# Mutating a nanobody against molybdopterin synthase

The target is a bacterial molybdopterin synthase catalytic subunit.

Target sequence: MDAPHGRDWVMVGDSPLEPEALTRWATRPECGAVVTFCGTARNSSTSEHEIQALEYDTSVELAEDRVRQVISLARSRWPMLGAIAVHHRVGLVRLREPAVVIVVSSPHRAAAYEASQFCIDTVKRCVPMWKREIWEGGSAWSEEAQDLLSVDDVGAGK

Starting nanobody, numbered sequentially like the target: QVQLVESGGGLVQAGGSLRLSCAASERTSNIFTMGWFRQAPGKEREFVAAINWRRDGTDYADSVKGRFTISRDNNKNTISLQMNSLKPEDTAVYYCAASSRLRISSKPEKYKHWGQGTQVTVSS

Predicted complex (target, then binder):
Amino acid sequence: MDAPHGRDWVMVGDSPLEPEALTRWATRPECGAVVTFCGTARNSSTSEHEIQALEYDTSVELAEDRVRQVISLARSRWPMLGAIAVHHRVGLVRLREPAVVIVVSSPHRAAAYEASQFCIDTVKRCVPMWKREIWEGGSAWSEEAQDLLSVDDVGAGK
Amino acid sequence: QVQLVESGGGLVQAGGSLRLSCAASERTSNIFTMGWFRQAPGKEREFVAAINWRRDGTDYADSVKGRFTISRDNNKNTISLQMNSLKPEDTAVYYCAASSRLRISSKPEKYKHWGQGTQVTVSS
Repeated sequence: MDAPHGRDWVMVGDSPLEPEALTRWATRPECGAVVTFCGTARNSSTSEHEIQALEYDTSVELAEDRVRQVISLARSRWPMLGAIAVHHRVGLVRLREPAVVIVVSSPHRAAAYEASQFCIDTVKRCVPMWKREIWEGGSAWSEEAQDLLSVDDVGAGK
Repeated sequence: QVQLVESGGGLVQAGGSLRLSCAASERTSNIFTMGWFRQAPGKEREFVAAINWRRDGTDYADSVKGRFTISRDNNKNTISLQMNSLKPEDTAVYYCAASSRLRISSKPEKYKHWGQGTQVTVSS
């Protein structure tokens, strides 16, 4: 998918994520900081199996809409932010591959760190993603025991 | 506020079929799981079937597997329950339920939103 002209870049899809390309896109002349977060597939989980891969599924349209709302909320809290990218993988994610990449640029580092942390935390609380853990000889969809919040709920401090 | 409206209940002879529908209001931005429970007089509310937005995300009570099929329409605001080979034991008020959880649960307390119910009566 081609990089957008604006300052927000949302993608939920089955193509491998490209943290370096997102970081370059988010680097702007008015910004002295760029923070890149990669959520990567690792070999352990709460299920105690040795994980070999993950698989993500979702309604892409709904997930991207929720991600746009997360970005909008971040911009209301940090009006000075430059570019924001949030990309999430769907389908198979092998160990060491990123499942989610978030990049935030800003004039100074404090807002970039804060907004990046806020974006990943809010994505995990608000964006519907079904995750299947795959190990030698088996697989299972992970348990999502807690209710997801709406982005409006997070904005209201819930 | 989420509003759930059931339809399609009625009286049918044993061996017959009915199709229930449940529509969620357009204000349901945080619903990811929908399903059906039923309650016969003097009994506790029991799980029948549920569906979420994941591919192949359905679950059924053992007593209805192979006879009932839950489905969701393209706009994700309506679910249906096709009930075939109905038995007198299926007689109950059927309730639509909805949850903001991603995982399907057979426990009624995990569902925050409920319809008013529709009566299904299966005569022998």

All structures and outcomes here are computed predictions, not measurements, and real binding may differ.

## Mutant 1: R101P and L102R

When R101P and L102R are modeled, the complex is strongly destabilized. In the starting binder, our first reference, CDR3 residue R101 hydrogen-bonds to the backbone of target A145, while L102 nestles against target P128, W130 and L148. The mutant cannot be placed reliably. Proline may distort the loop, and arginine puts charge on a nonpolar patch, so either could be responsible.

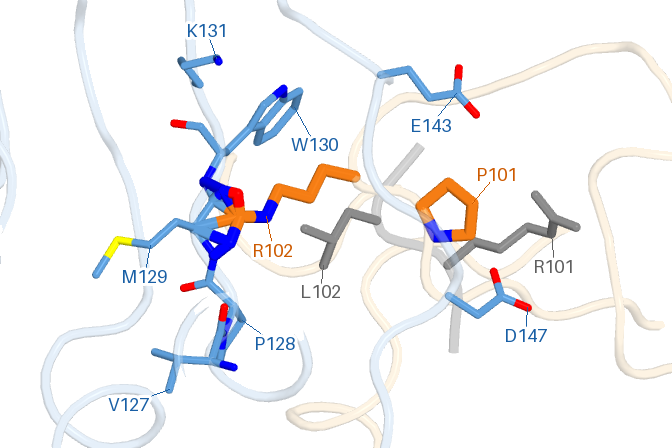
L102R and R101P near target P128, W130 and D147, with old side chains gray, new ones orange and target residues blue. These views use one predicted model apiece and draw its polar contacts as dashes; the text goes by what most predictions agree on, which may be fewer bonds.

## Mutant 2: S29Y and L102Y

After S29Y and L102Y, the predicted affinity is much lower, and no dependable binding mode emerges. CDR1 residue S29 bonds to target R66 through its backbone, which tyrosine could in principle also do. That makes a bulky ring at binder position 102 the likelier problem.

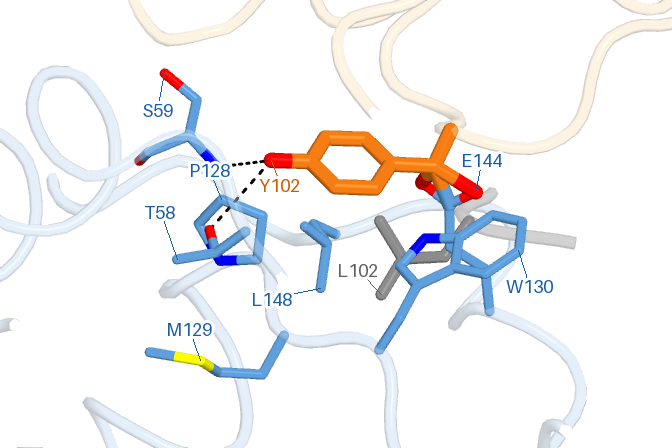
L102Y beside target P128, M129, W130 and L148.

## Mutant 3: R54Y and R103L

With R54Y and R103L on the binder, predicted binding goes up. In CDR2, R54 lies against target D57, W130 and W141, whereas Y54 meets target L62. In CDR3, L103 keeps the contact with target E143 and adds W141 and Q146, including a backbone hydrogen bond to the latter. Binder R55 also takes over from N52 and W53 against target W130.

Both new side chains reach hydrophobic partners, which may explain the gain, though their contributions cannot be separated. This becomes the reference.

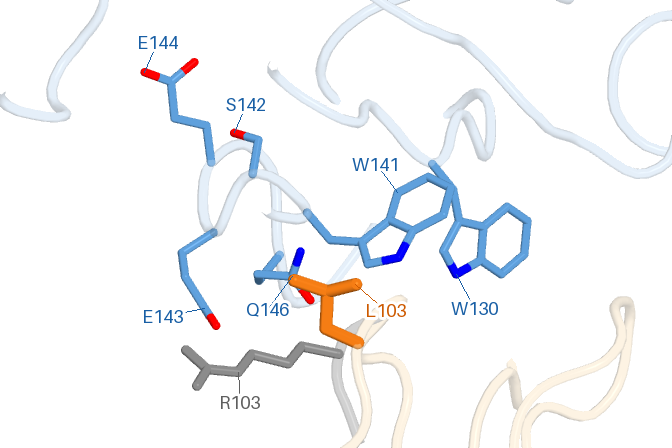
R103L near target W141, E143 and Q146.

## Mutant 4: S100G and L102H

S100G and L102H render the binder far less sticky in the model. Reference S100 hydrogen-bonds to target D147 and pairs backbone to backbone with target L148, but the mutant has no trustworthy placement. Glycine may loosen CDR3, and histidine is probably too polar to replace leucine against target P128 and W130.

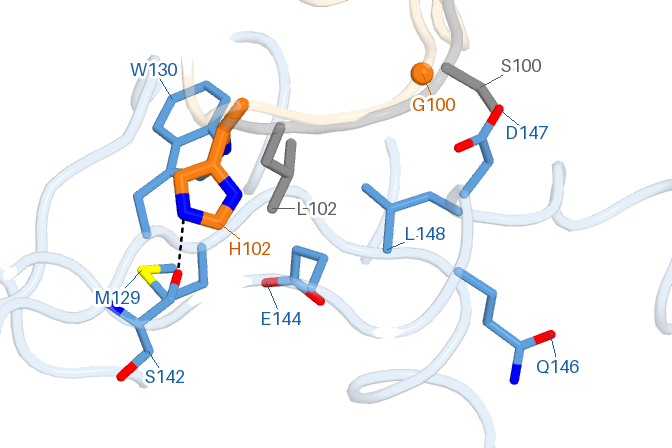
L102H and S100G with target W130, D147 and L148.

## Mutant 5: T33V and D56P

For T33V and D56P, the expected affinity is improved. Neither position, in CDR1 and CDR2 respectively, makes a lasting target contact before or after. Elsewhere, binder R101 gains a salt bridge to target D147, while some packing disappears, including binder F32 against target L62. The benefit may come indirectly from loop shape, but the contacts don't settle it. Both mutations carry forward.

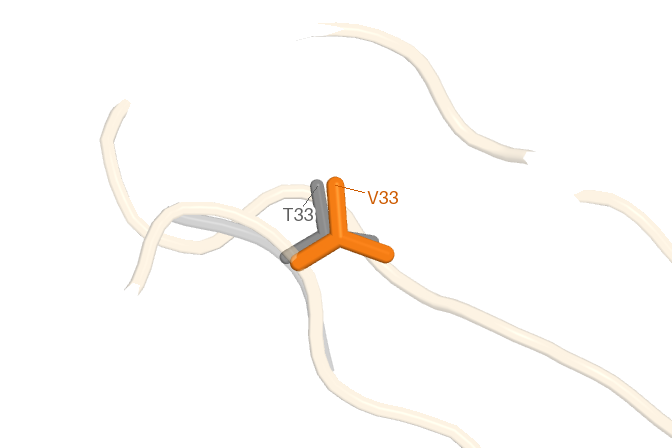
T33V, with no target residue close enough to draw.

## Mutant 6: M34F and S105A

The predicted affinity with M34F and S105A roughly equals that of the reference. Position 34 in CDR1 and position 105 in CDR3 stay out of steady contact with the target. Binder K112 picks up a contact with target D147 to no clear benefit, and neither mutation is kept.

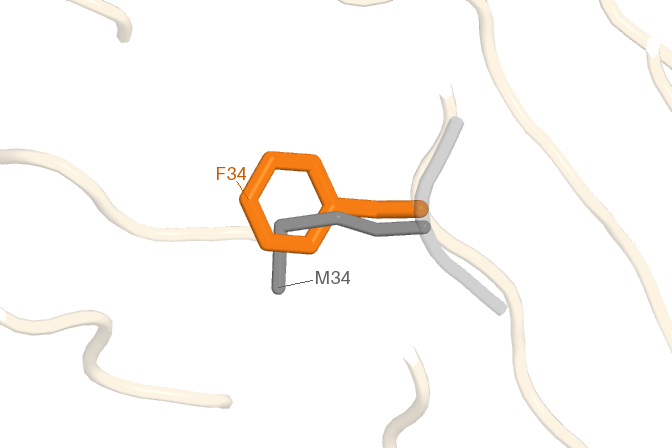
M34F, with no target residue within drawing distance.

## Mutant 7: S100I and L102I

Modeling S100I and L102I gives a greatly destabilized complex. I100 keeps the backbone pairing with target L148, and I102 still touches target P128 and W130 while adding A145 and L148. However, binder F32 loses target W130, and binder L103 loses target W141. The β-branched side chains may nudge their neighbors out of place, although the contacts hardly explain so large a drop.

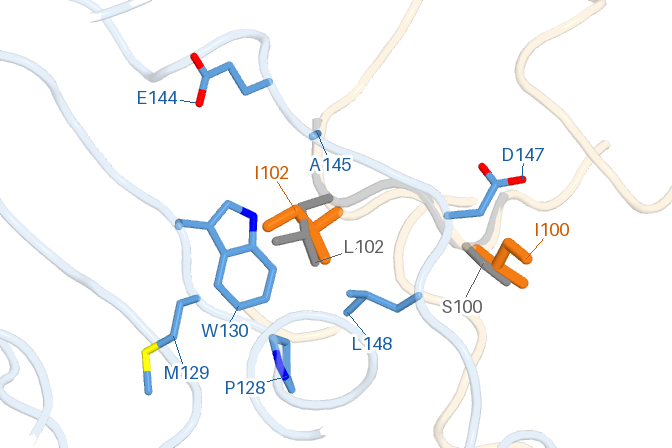
L102I and S100I among target P128, W130, D147 and L148.

## Mutant 8: S29R and R101Y

After S29R and R101Y, the computed affinity is lower. R29 preserves the backbone bond to target R66. Y101 still rests against target Q146 and D147, but gives up arginine's salt bridge to D147 and its hydrogen bond to the A145 backbone. Losing that charge pairing is the likely cost, despite new hydrogen bonds from binder S100 and L102.

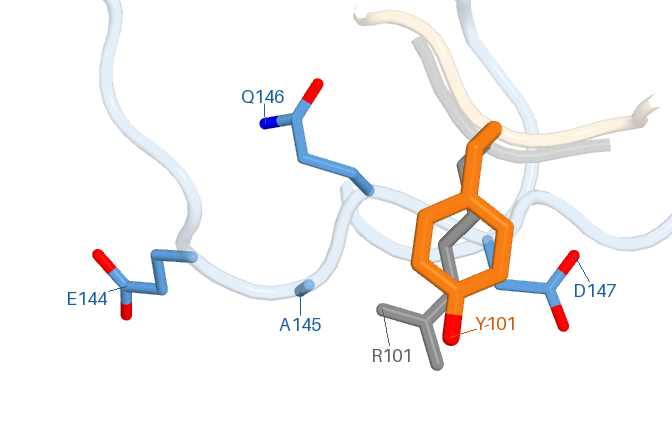
R101Y alongside target A145, Q146 and D147.

## Mutant 9: S100G and L103R

With S100G and L103R on the binder, modeled binding goes down. G100 retains the backbone pairing with target L148. R103 touches target W141 and E143, as leucine does, and even adds a salt bridge to E143, so lost contacts don't explain the result. Glycine's flexibility or the cost of stripping water from arginine might outweigh the new bridge.

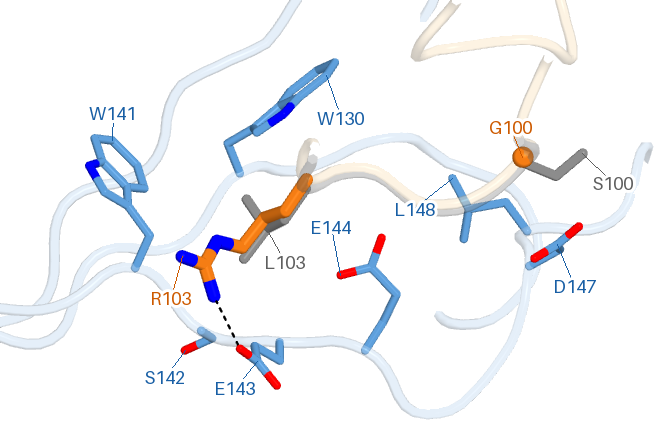
L103R and S100G near target W141, E143, D147 and L148.

## Mutant 10: N30E and L102F

N30E and L102F are predicted to make the binder much less sticky, leaving no reliable complex. In the reference, CDR1 residue N30 hydrogen-bonds to target R66 and the L148 backbone. Glutamate is longer and lacks asparagine's hydrogen-bond donor. Phenylalanine keeps position 102 hydrophobic but may be too large beside target P128 and W130.

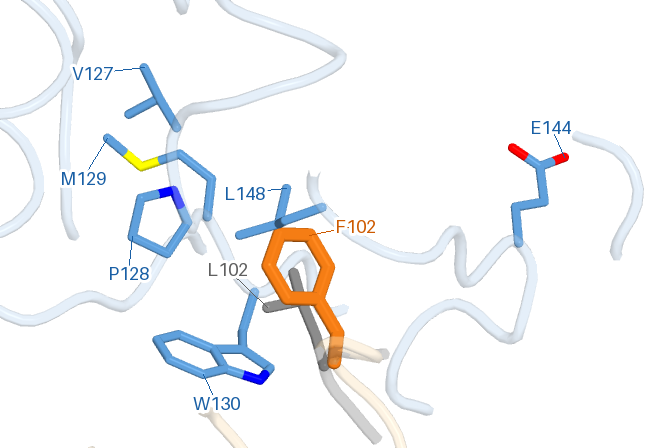
L102F next to target P128, M129 and W130.

## Mutant 11: N52I and W53L

For N52I and W53L, the predicted affinity is improved. Neither CDR2 position holds a steady target contact in the reference. Now I52 leans on target W130, L53 remains free of the target, and neighboring Y54 adds target S59. An aliphatic side chain against the indole ring is a plausible source of the gain, though L53 could help indirectly. This is the new reference.

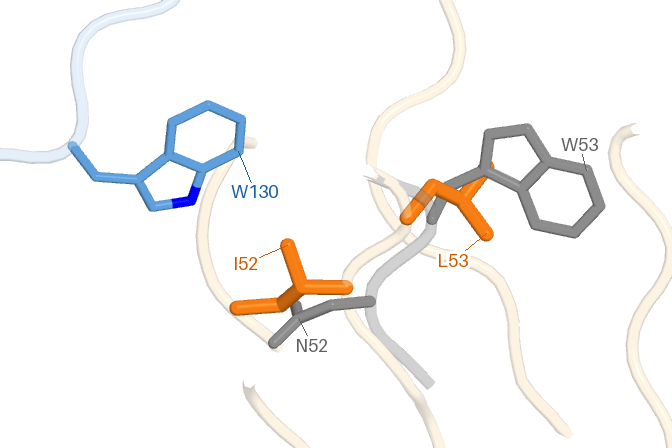
N52I and W53L with target W130.

## Mutant 12: S99Q and L102I

The affinity expected from S99Q and L102I trails that of the reference. CDR3 position 99 has no consistent target partner either way. L102 fits against target P128, M129 and W130, whereas I102 keeps W130 but trades the other two for L148. Binder F32 also loses target W130, as in mutant 7, suggesting that the branching at 102 matters even at equal size.

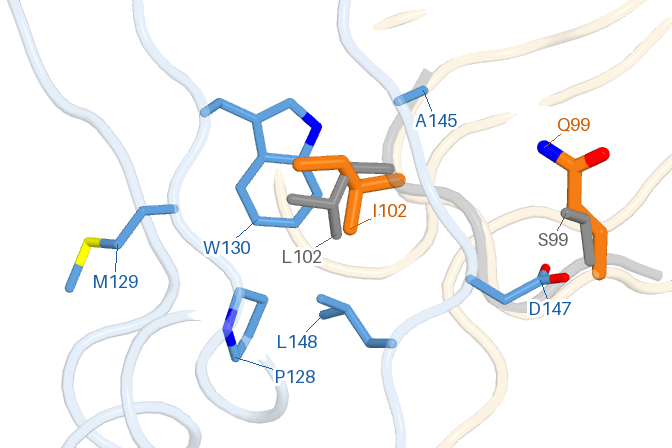
L102I and S99Q near target P128, M129, W130 and L148.

## Mutant 13: Y54R and L102Y

When Y54R and L102Y are modeled, the complex is severely destabilized, and its geometry is too uncertain to read. Y54R removes a ring that contacts target S59, L62 and W130. Since the starting binder docks with R54, tyrosine at 102 is the stronger suspect.

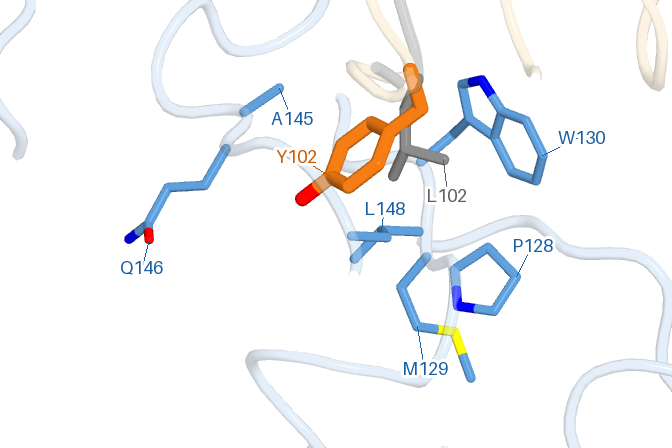
L102Y with target P128, W130, Q146 and L148.

## Mutant 14: S99G and L102Y

After S99G and L102Y, the modeled affinity is far lower, again without a credible docking. Binder S99 has no steady target contact to lose, though glycine could loosen the loop. L102Y has now fared badly with three different partners, which suggests that its ring fits poorly against target P128, M129 and W130.

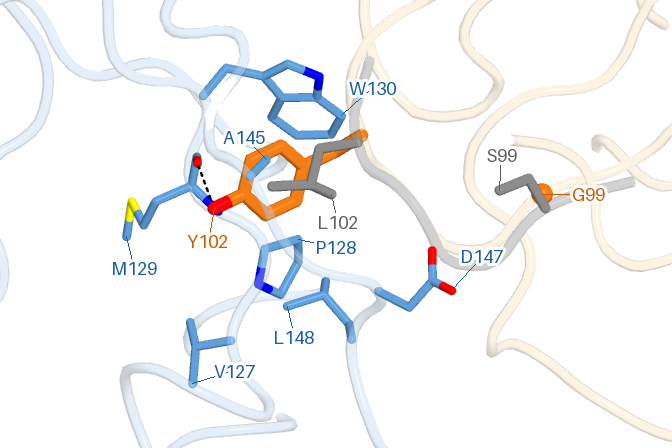
L102Y and S99G beside target P128, M129, W130 and D147.

## Mutant 15: N30G and L102V

With N30G and L102V on the binder, predicted binding falls sharply, and no convincing arrangement remains. Glycine removes the amide that links target R66 and L148, while valine may be too short to fill leucine's place at target P128 and W130. Either loss could account for the drop.

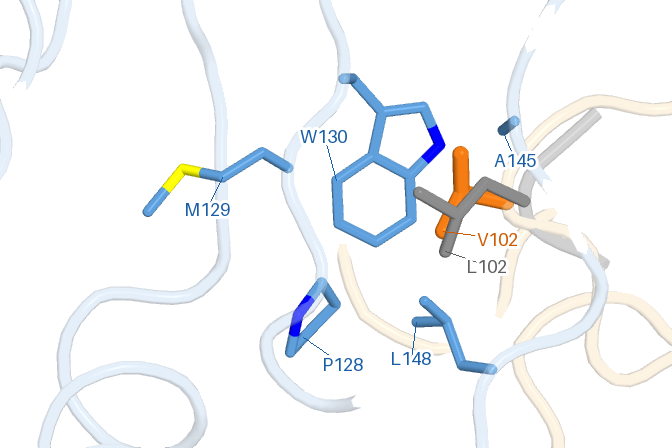
L102V near target P128, M129 and W130.

## Mutant 16: V33T and Y54F

V33T and Y54F leave the binder about as sticky as the reference in the model. Position 33 still makes no steady target contact. F54 keeps target L62 but loses S59 and W130, and binder R101 loses its salt bridge to target D147. Neither the tyrosine hydroxyl nor that bridge seems indispensable here, so the bridge may be only part of the story in mutant 8. The reference stays.

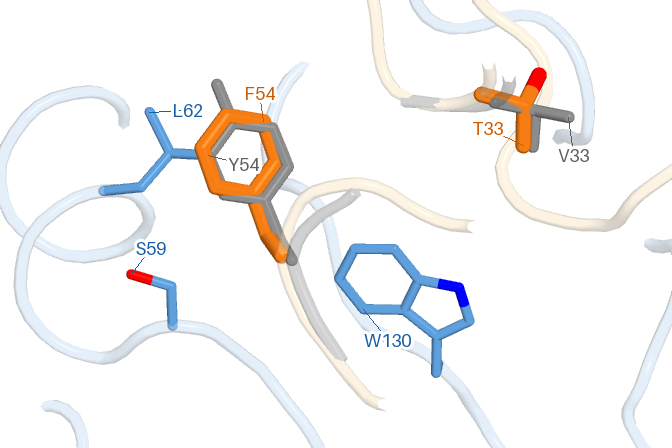
Y54F and V33T with target S59, L62 and W130.

## The final design and what the target wants

The best design is mutant 11, carrying T33V, N52I, W53L, R54Y, D56P and R103L. It is predicted to bind far better than the start, with moderate confidence in the modeled interface.

Final sequence: QVQLVESGGGLVQAGGSLRLSCAASERTSNIFVMGWFRQAPGKEREFVAAIILYRPGTDYADSVKGRFTISRDNNKNTISLQMNSLKPEDTAVYYCAASSRLLISSKPEKYKHWGQGTQVTVSS

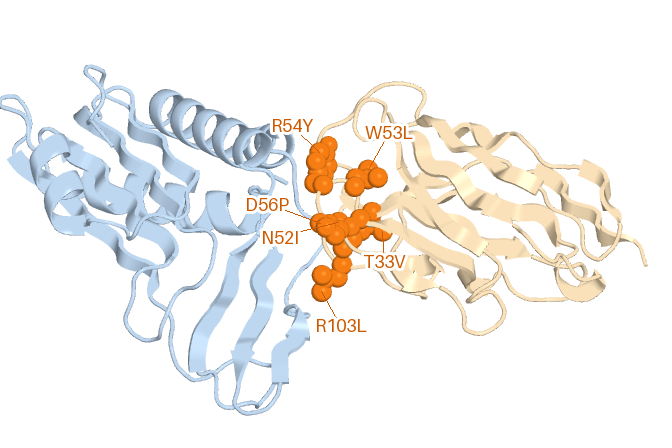
The final complex, with the target pale blue, the binder pale orange and side chains that differ from the start as orange spheres.

The predictions favor a hydrophobic cluster around target W130, built from binder F32, I52, Y54 and L102, with L103 against target W141. Position 54 appears to accept either tyrosine or phenylalanine beside target L62. Leucine looks best at 102: every mutant replacing it scores as a weaker predicted binder, although none changes it alone.

Around that cluster, the models favor matched polar partners. Binder N30 supplies an amide for target R66 and L148, R55 pairs with target D57, and R101 and K112 offer positive charge to target D147. Backbone hydrogen bonds tie binder S29, S100 and L102 to target R66, L148 and W130, respectively.

The predictions argue against aromatic, charged or β-branched residues at binder position 102 and, more tentatively, against replacing N30, S100 or R101 or returning arginine to 103.